Tuning a minibinder against a DUF6197 family protein

The surface covered by this binder combines a helical face bearing aspartates and a tryptophan, a hydrophobic patch of leucines and proline, and several loops, including the C-terminal tail. It belongs to a DUF6197 family protein from Catenulispora, and the sequence used may be one domain of it.

Target: MADLSAQVDSDLEHAARVILRNGLNQGSLYDYEQADQDKIPLKDCRVCGLGTIHIVISGTPSPNRWSSDRYNAVIDRINDYMWIHHTGYTLPKWNDEPGRTADQVAELLRSAAAWRPTPTEALADTCALVPA

Starting binder, 67 residues in three helices: MSEPMTREERYDAYPIGREVGAEYGPERVDLAQRLAARLVTRVWGEDMTEEEFRAKLRAEVEAVLAR

Here is the predicted structure of the unmutated complex.
């Protein structure tokens, strides 16, 4: 069964296209000035890496108010990837580092989409009991 | 602490993951830290207290350990 995994790949690739189209926002899920002052539709505002995932999954960069298997699987894939390749960072923290670019966020999202964890890297395998 | 976690507190879920993981043993710290990063990101933007976050994290750890 890999239907959810394929959906996660597609969602992350789509999210990368969205942030490249809209541009990067830091400090919040989307650029509130674009929405409030320039009256740009929420889905077209600059977004952070999490905000672009929200657009793909729910059509809006706004905070997720309910979970779904699809949303959780996307979030879990990107954070598991970052545990291995950017240890010490969550997606929001990494997004907000000074000098971050939309291209870098898009590349992170695409890299997570292509990533296939080894058994040791997979979270289920890290749960093995350790002998006393 | 009944106040929602600040953005600064949410940036670094790993200290919370370490503390919660240690409740289950030193060998569970990495698991709990990975789950904390997942959880804080999943719920980003929700009003959640640290106590609520820790409770949800414990539930996640226990669910993984129970299989």
């Amino acid at each position: 069964m890999a239907d959810l995994s394929a959906q996660v790949d597609s969602d992350l690739e789509h999210a990368a296209r969205v942030i490249l189209r809209n541009g990067l926002n830091q400090g919040s899920l989307y650029d509130y000035e674009q929405a409030d002052q320039d009256k740009i539709p929420l889905k077209d505002c600059r977004v952070c890496g999490l905000g672009t995932i929200h657009i793909v999954i729910s059509g809006t960069p706004s905070p997720n108010r309910w979970s779904s298997d699809r949303y959780n699987a996307v979030i879990d894939r990107i954070n598991d990837y970052m545990w291995i390749h950017h240890t010490g960072y969550t997606l929001p923290k990494w997004n907000d580092e000074p000098g971050r670019t939309a291209d870098q966020v898009a590349e992170l999202l695409r890299s997570a989409a292509a990533w296939r964890p080894t058994p040791t890297e997979a979270l289920a395998d890290t749960c093995a009991l350790v002998p006393a | 602490m009944s106040e929602p976690m600040t953005r600064e507190e949410r940036y670094d879920a790993y200290p919370i993951g370490r503390e919660v993981g240690a409740e289950y043993g030193p060998e569970r710290v990495d698991l709990a830290q990975r789950l904390a990063a997942r959880l804080v990101t999943r719920v980003w933007g929700e009003d959640m207290t640290e106590e609520e976050f820790r409770a949800k994290l414990r539930a996640e750890v226990e669910a993984v350990l129970a299989r």

Helix 2 of the binder lay across the acidic face, where its R34, R38 and R42 formed salt bridges with target D76 or D80. Binder Y11 and Y14 reached the target from helix 1, and binder W44 rested on the hydrophobic patch. All structures and binding effects here are model predictions, and experiments might show something different.

1. The first mutant combined E27Y in helix 2 with G45L in the following loop. E27 had no stable contact, and G45 only grazed target P63. The pair was predicted to be neutral, so the starting design remained the current lead. Y27 found no partner, while L45 packed against target L29, H54 and P63. Binder R42 lost a backbone hydrogen bond to target Y71, which may have offset the added packing.

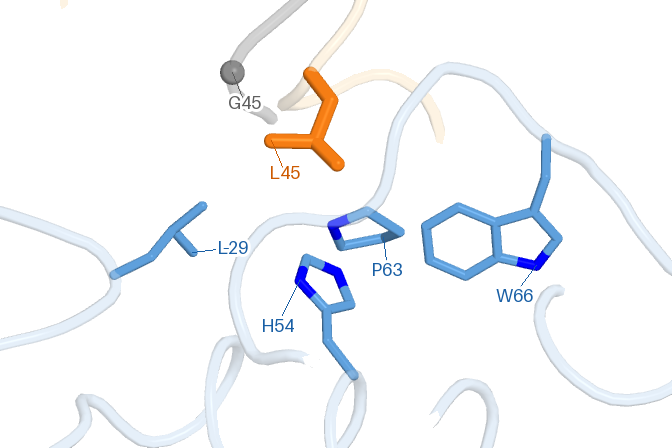
G45L beside target L29, H54 and P63, with the old residue gray, the new one orange and target residues blue. The close-ups each come from a single predicted structure, whose polar contacts are dashed; the description keeps to bonds found in a majority of the models.

2. R7D replaced a helix 1 arginine that hydrogen-bonded to the backbone of target G27, and E27A replaced the noncontacting glutamate. Predicted binding was about unchanged, and neither substitution was kept. D7 touched target P92 but sat near the like charge of target D96, and binder Y14 lost its packing against target Y89. The arginine's bond appeared dispensable in this setting.

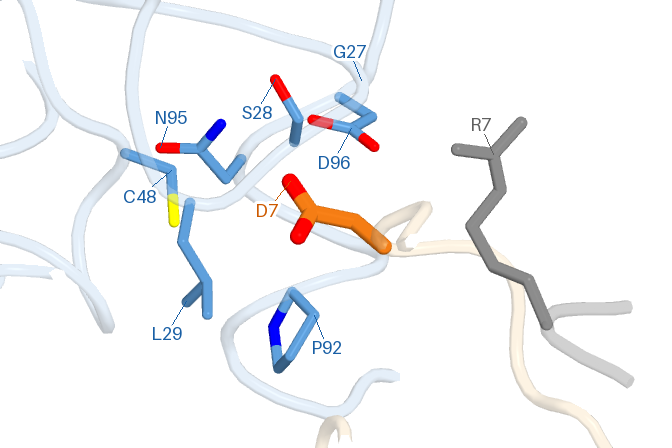
R7D near target G27, P92 and D96, with the old binder laid onto the new pose.

3. A37G removed a helix 2 methyl group that brushed target N79 and T90, while E60A shortened a helix 3 residue with no steady partner. The calculation favored this mutant, which became the current lead. The binder shifted, and A60 met target C127. Binder Y14 gained packing with target T90, binder R38 reached target N79, and binder R67 formed a salt bridge with target D125. Smaller residues may have allowed a closer fit, though neither substitution was tested alone.

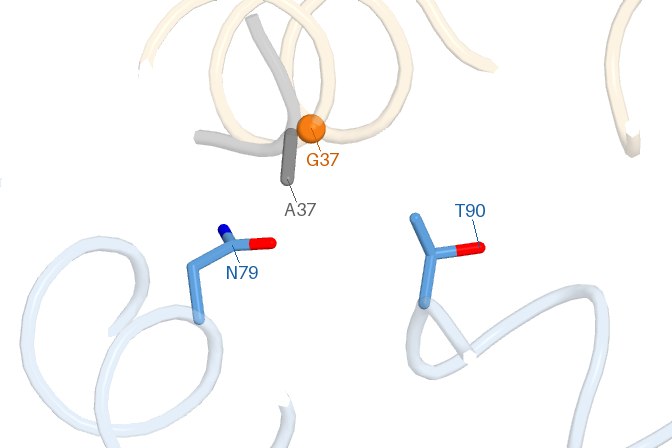
A37G beside target N79 and T90.

4. Y11F and Y14Q altered both tyrosines of helix 1. Y11 had lain against target K93 and hydrogen-bonded to target D96. Y14 had covered target W83, G88, Y89 and T90, bonding to the Y89 backbone. The result was a predicted loss. F11 made no lasting contact, Q14 only skimmed the surface, and in the shifted pose binder T41 lost its hydrogen bond to target N79. Removing the hydroxyl at 11, the ring at 14, or both probably loosened helix 1.

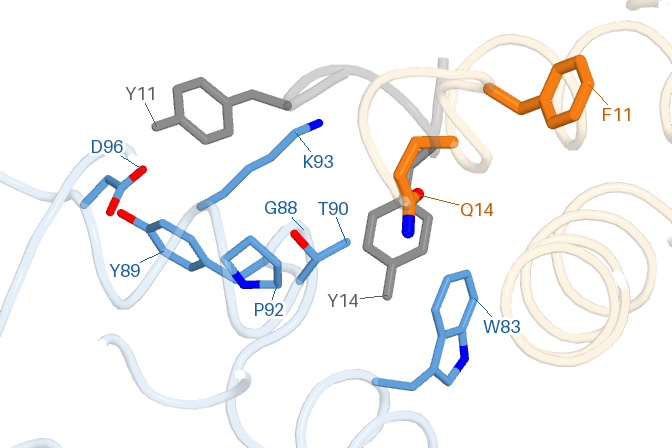
Y14Q and Y11F with target W83, Y89, K93 and D96.

5. Y11F was next paired with R34Q in helix 2. Y11 had bonded to target D96, while R34 had formed a salt bridge with target D80, packed against target W83 and L123, and bonded to the backbone of target E121. This mutant was predicted to weaken binding greatly. F11 again lost contact. Q34 kept the arginine's partners, but a neutral hydrogen bond replaced the salt bridge, suggesting that charge matters here as well as fit.

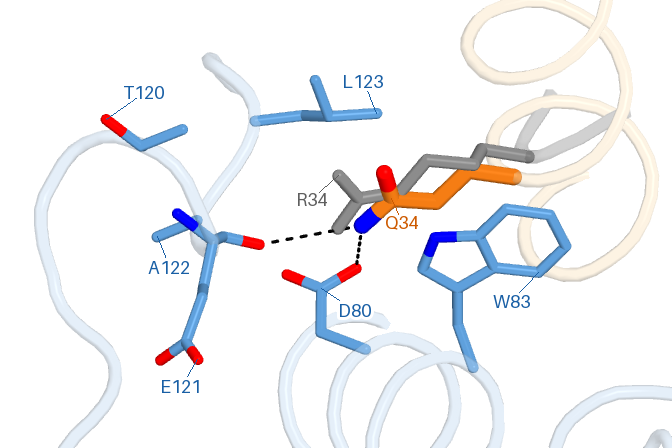
R34Q among target D80, W83, E121 and L123.

6. T41W and G45M added bulk around the end of helix 2. T41 had touched target L50 and I75 and hydrogen-bonded to target N79, whereas G45 had grazed target L29 and P63. A large predicted loss followed. W41 kept the packing without the hydrogen bond, and M45 merely brushed target S62. Despite new contacts elsewhere, binder W44 left target P92 and binder R67 lost its salt bridge. Tryptophan may be too large for a site suited to threonine's methyl and hydroxyl.

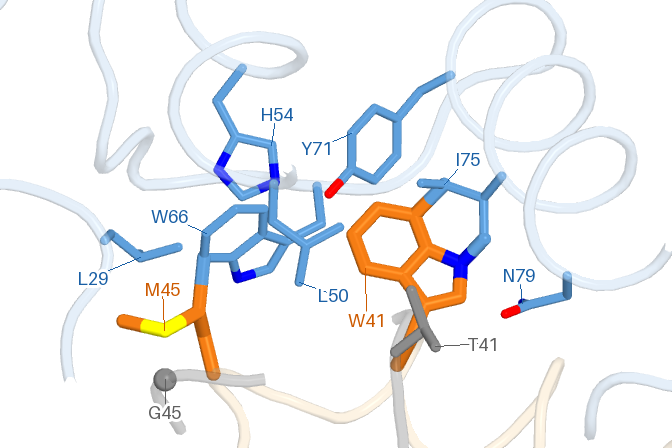
T41W and G45M with target L29, L50, I75 and N79.

7. R7Y replaced the arginine bonded to target G27, and W44V shrank the loop residue covering target L29, L50 and P92. Together they were predicted to be harmful. Y7 lay against target G27 and S28 without the hydrogen bond, V44 reached only the two leucines, and the salt bridge from binder R67 disappeared. Valine was probably too short to span the patch, although Y7 may have contributed.

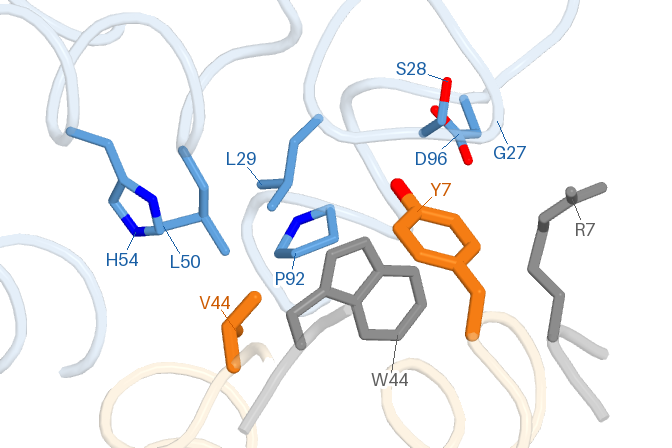
W44V and R7Y with target G27, S28, L29, L50 and P92.

8. Y11D changed the tyrosine contacting target K93 and D96, and R67K changed the terminal arginine paired with target D125. The calculation disfavored the combination. D11 touched target P92 and K93 and made a backbone hydrogen bond to target T90, but its negative charge lay near target D96. K67 scarcely reached the target's tail. Repulsion and the lost terminal pairing plausibly outweighed a new salt bridge from binder R7 to target D96.

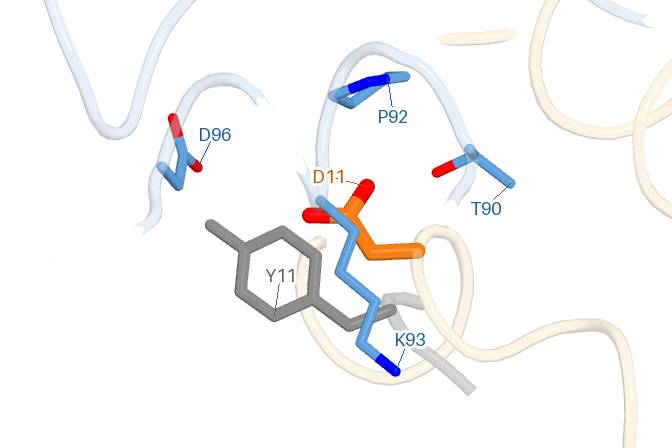
Y11D beside target T90, P92, K93 and D96.

9. Y14L and R34W replaced two residues that both leaned on target W83, with Y14 also bonded to target Y89 and R34 paired with target D80. The mutant was predicted to be strongly deleterious. No reliable binding pose emerged, so its contacts could not be described. Losing the ring at 14 and the charge at 34 together may have removed too much support.

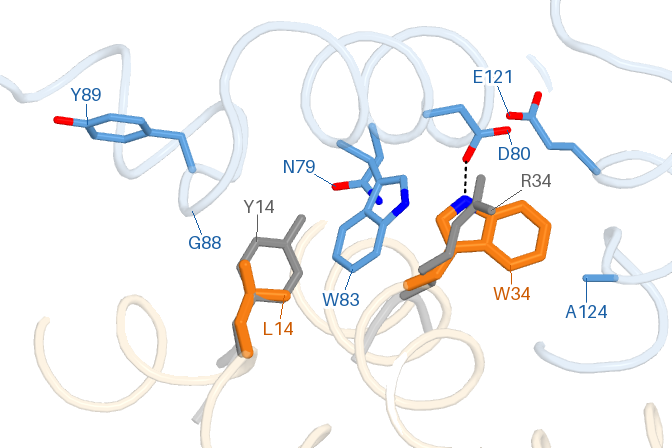
R34W and Y14L with target D80, W83, G88 and Y89.

10. R42T in helix 2 came with E46F in the adjoining loop. R42 had touched target N72 and L129 and formed a salt bridge with target D76, while E46 had contacted target P63. This pair was predicted to strengthen binding, and both substitutions entered the current lead. T42 made only glancing contacts, but F46 spread over target P63, N64, R65 and P131. The broad ring may explain the gain, and the salt bridge at 42 was apparently expendable.

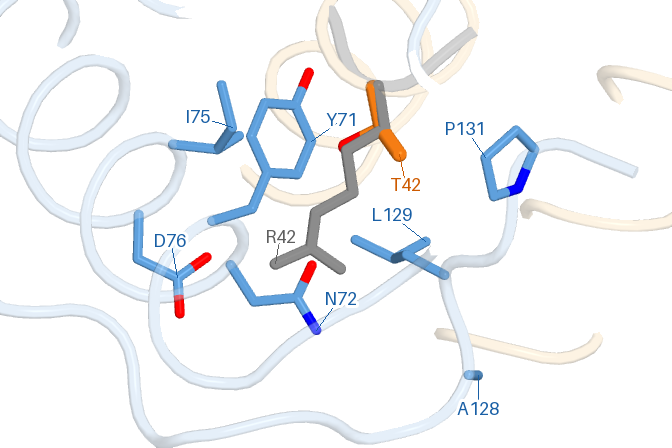
R42T near target Y71, N72, I75, D76 and L129.

11. R34L removed the arginine paired with target D80, and R67K replaced one that now bonded to the backbone of target D125. Predicted binding weakened sharply. L34 still packed against target D80, W83 and L123 and made a backbone hydrogen bond to target N79, but could form no salt bridge. K67 had no stable contact, and binder T41 lost its bond to target N79. Hydrophobic packing seemed a poor replacement for these polar interactions.

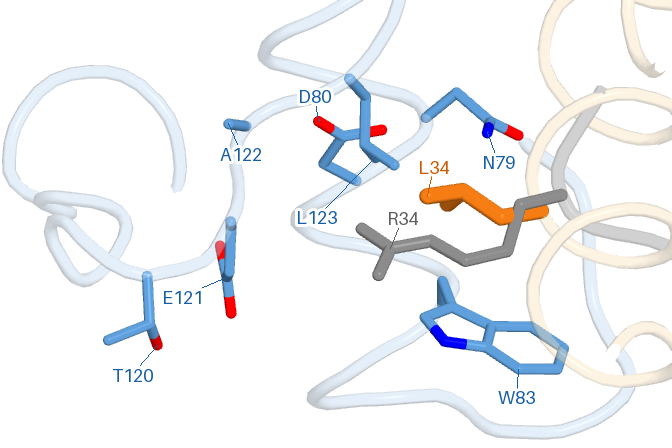
R34L among target N79, D80, W83 and L123.

12. R7E and R34E reversed the charges of the arginines contacting target G27 and D80, respectively. The calculation strongly disfavored this mutant and could not place it reliably on the target. A likely explanation is that E34 turned attraction to target D80 into repulsion, though the effect of E7 could not be separated.

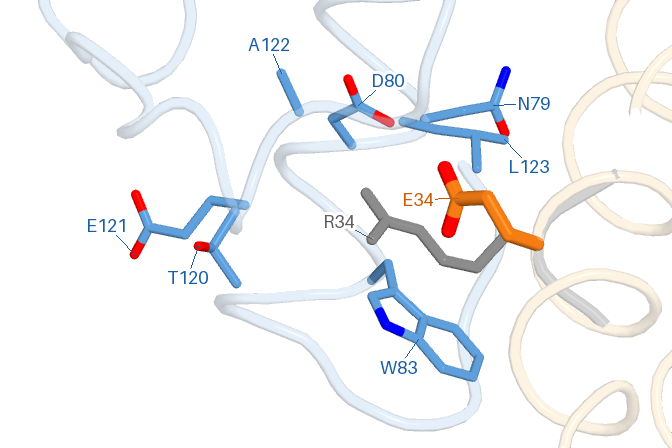
R34E near target D80, W83 and E121, with the mutant laid onto the earlier design's pose.

13. R7E, again replacing the partner of target G27, was combined with R38K in helix 2. R38 had bridged target D76 and D80, touched target N79 and bonded to the backbone of target L123. The substitutions were predicted to be deleterious. E7 had no steady partner, and K38 kept the salt bridge to target D76 alone while touching target L129. Lysine preserves charge, but its single amine probably cannot serve as many partners as arginine's broad guanidinium group.

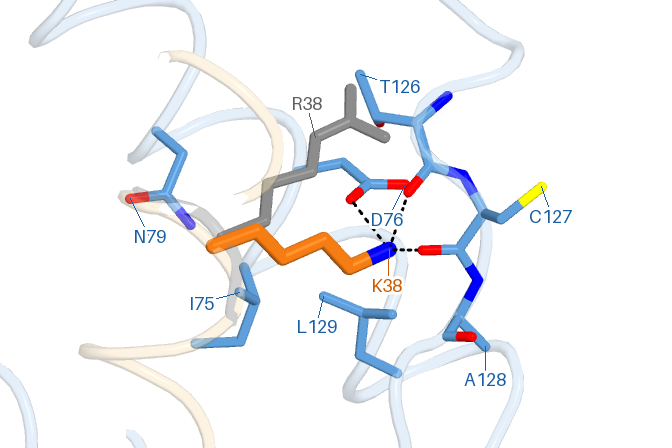
R38K beside target D76, N79 and L129.

14. R10K and Y14F both lay in helix 1. R10 had no stable contact, while Y14 covered target W83, G88, Y89 and T90 and bonded to the Y89 backbone. The outcome was a predicted gain, and this mutant became the current lead. K10 made no steady contact either, and F14 kept the packing without the hydrogen bond. Binder V43 and F46 lost touch with target P131. These contacts do not explain the gain, but suggest that the ring mattered more than its hydroxyl.

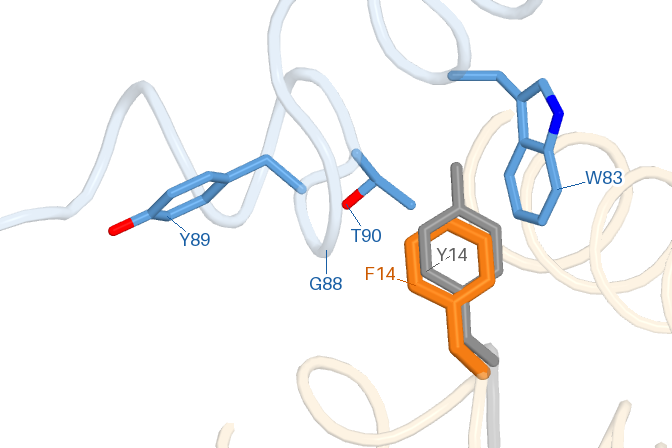
Y14F against target W83, G88, Y89 and T90.

15. G37A restored alanine where glycine had grazed target N79 and T90, and R67E replaced the arginine bonded to the backbone of target D125. The pair was predicted to be very harmful. A37 made the same faint contacts, binder V40 left target T90, and E67 placed a negative charge near target D125. Repulsion is a plausible cause, and the restored methyl may also have hindered the fit.

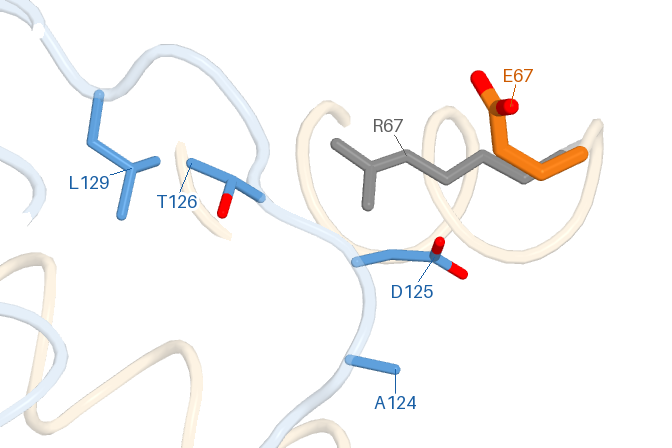
R67E near target A124, D125, T126 and L129.

16. R7S shortened the residue bonded to target G27, while A60V enlarged the helix 3 alanine now resting on target L129. The predicted loss was large. S7 hardly reached target G27, V60 met target V130 instead of L129, and binder D30 lost contact with target W83. Because an earlier mutant had tolerated losing R7, the branched valine may have been the greater problem, although neither substitution was isolated.

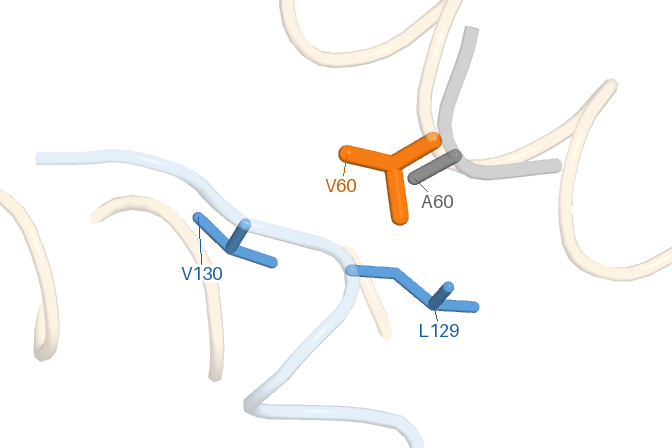
A60V beside target L129 and V130.

The best design was mutant 14, carrying R10K, Y14F, A37G, R42T, E46F and E60A. It showed a large predicted gain over the start, with a confidently modelled interface.

Final binder: MSEPMTREEKYDAFPIGREVGAEYGPERVDLAQRLAGRLVTTVWGFDMTEEEFRAKLRAAVEAVLAR

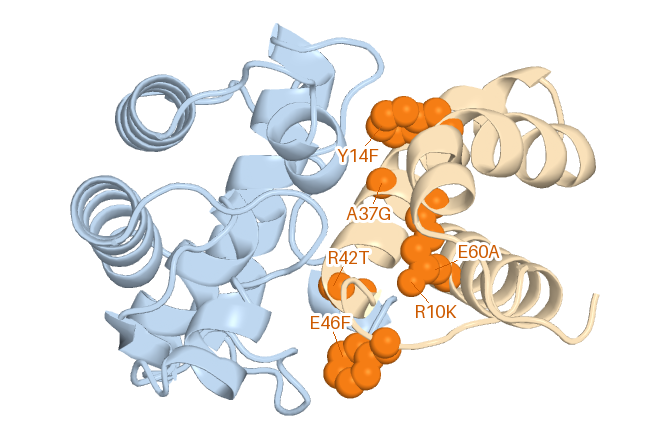
The final complex, with the target pale blue, the binder pale orange and side chains that differ from the start as orange spheres.

The predictions favor a binder with arginines at 34 and 38, facing the acidic pair of target D76 and D80. Around this center they favor a hydrogen-bonding tyrosine at 11, phenylalanine at 14 against target W83, a compact threonine at 41, and aromatic rings at 44 and 46 for the hydrophobic patch and the loop around target P63. Small residues at 37 and 60 and an arginine at 67 complete the modelled fit, while position 42 needs no charge. The calculations argue against acidic residues at 11, 34 or 67, bulk at 41 or 60, a small side chain at 44, and lysine in place of arginine at 38 or 67. Because substitutions were made in pairs, each single-position preference remains an inference.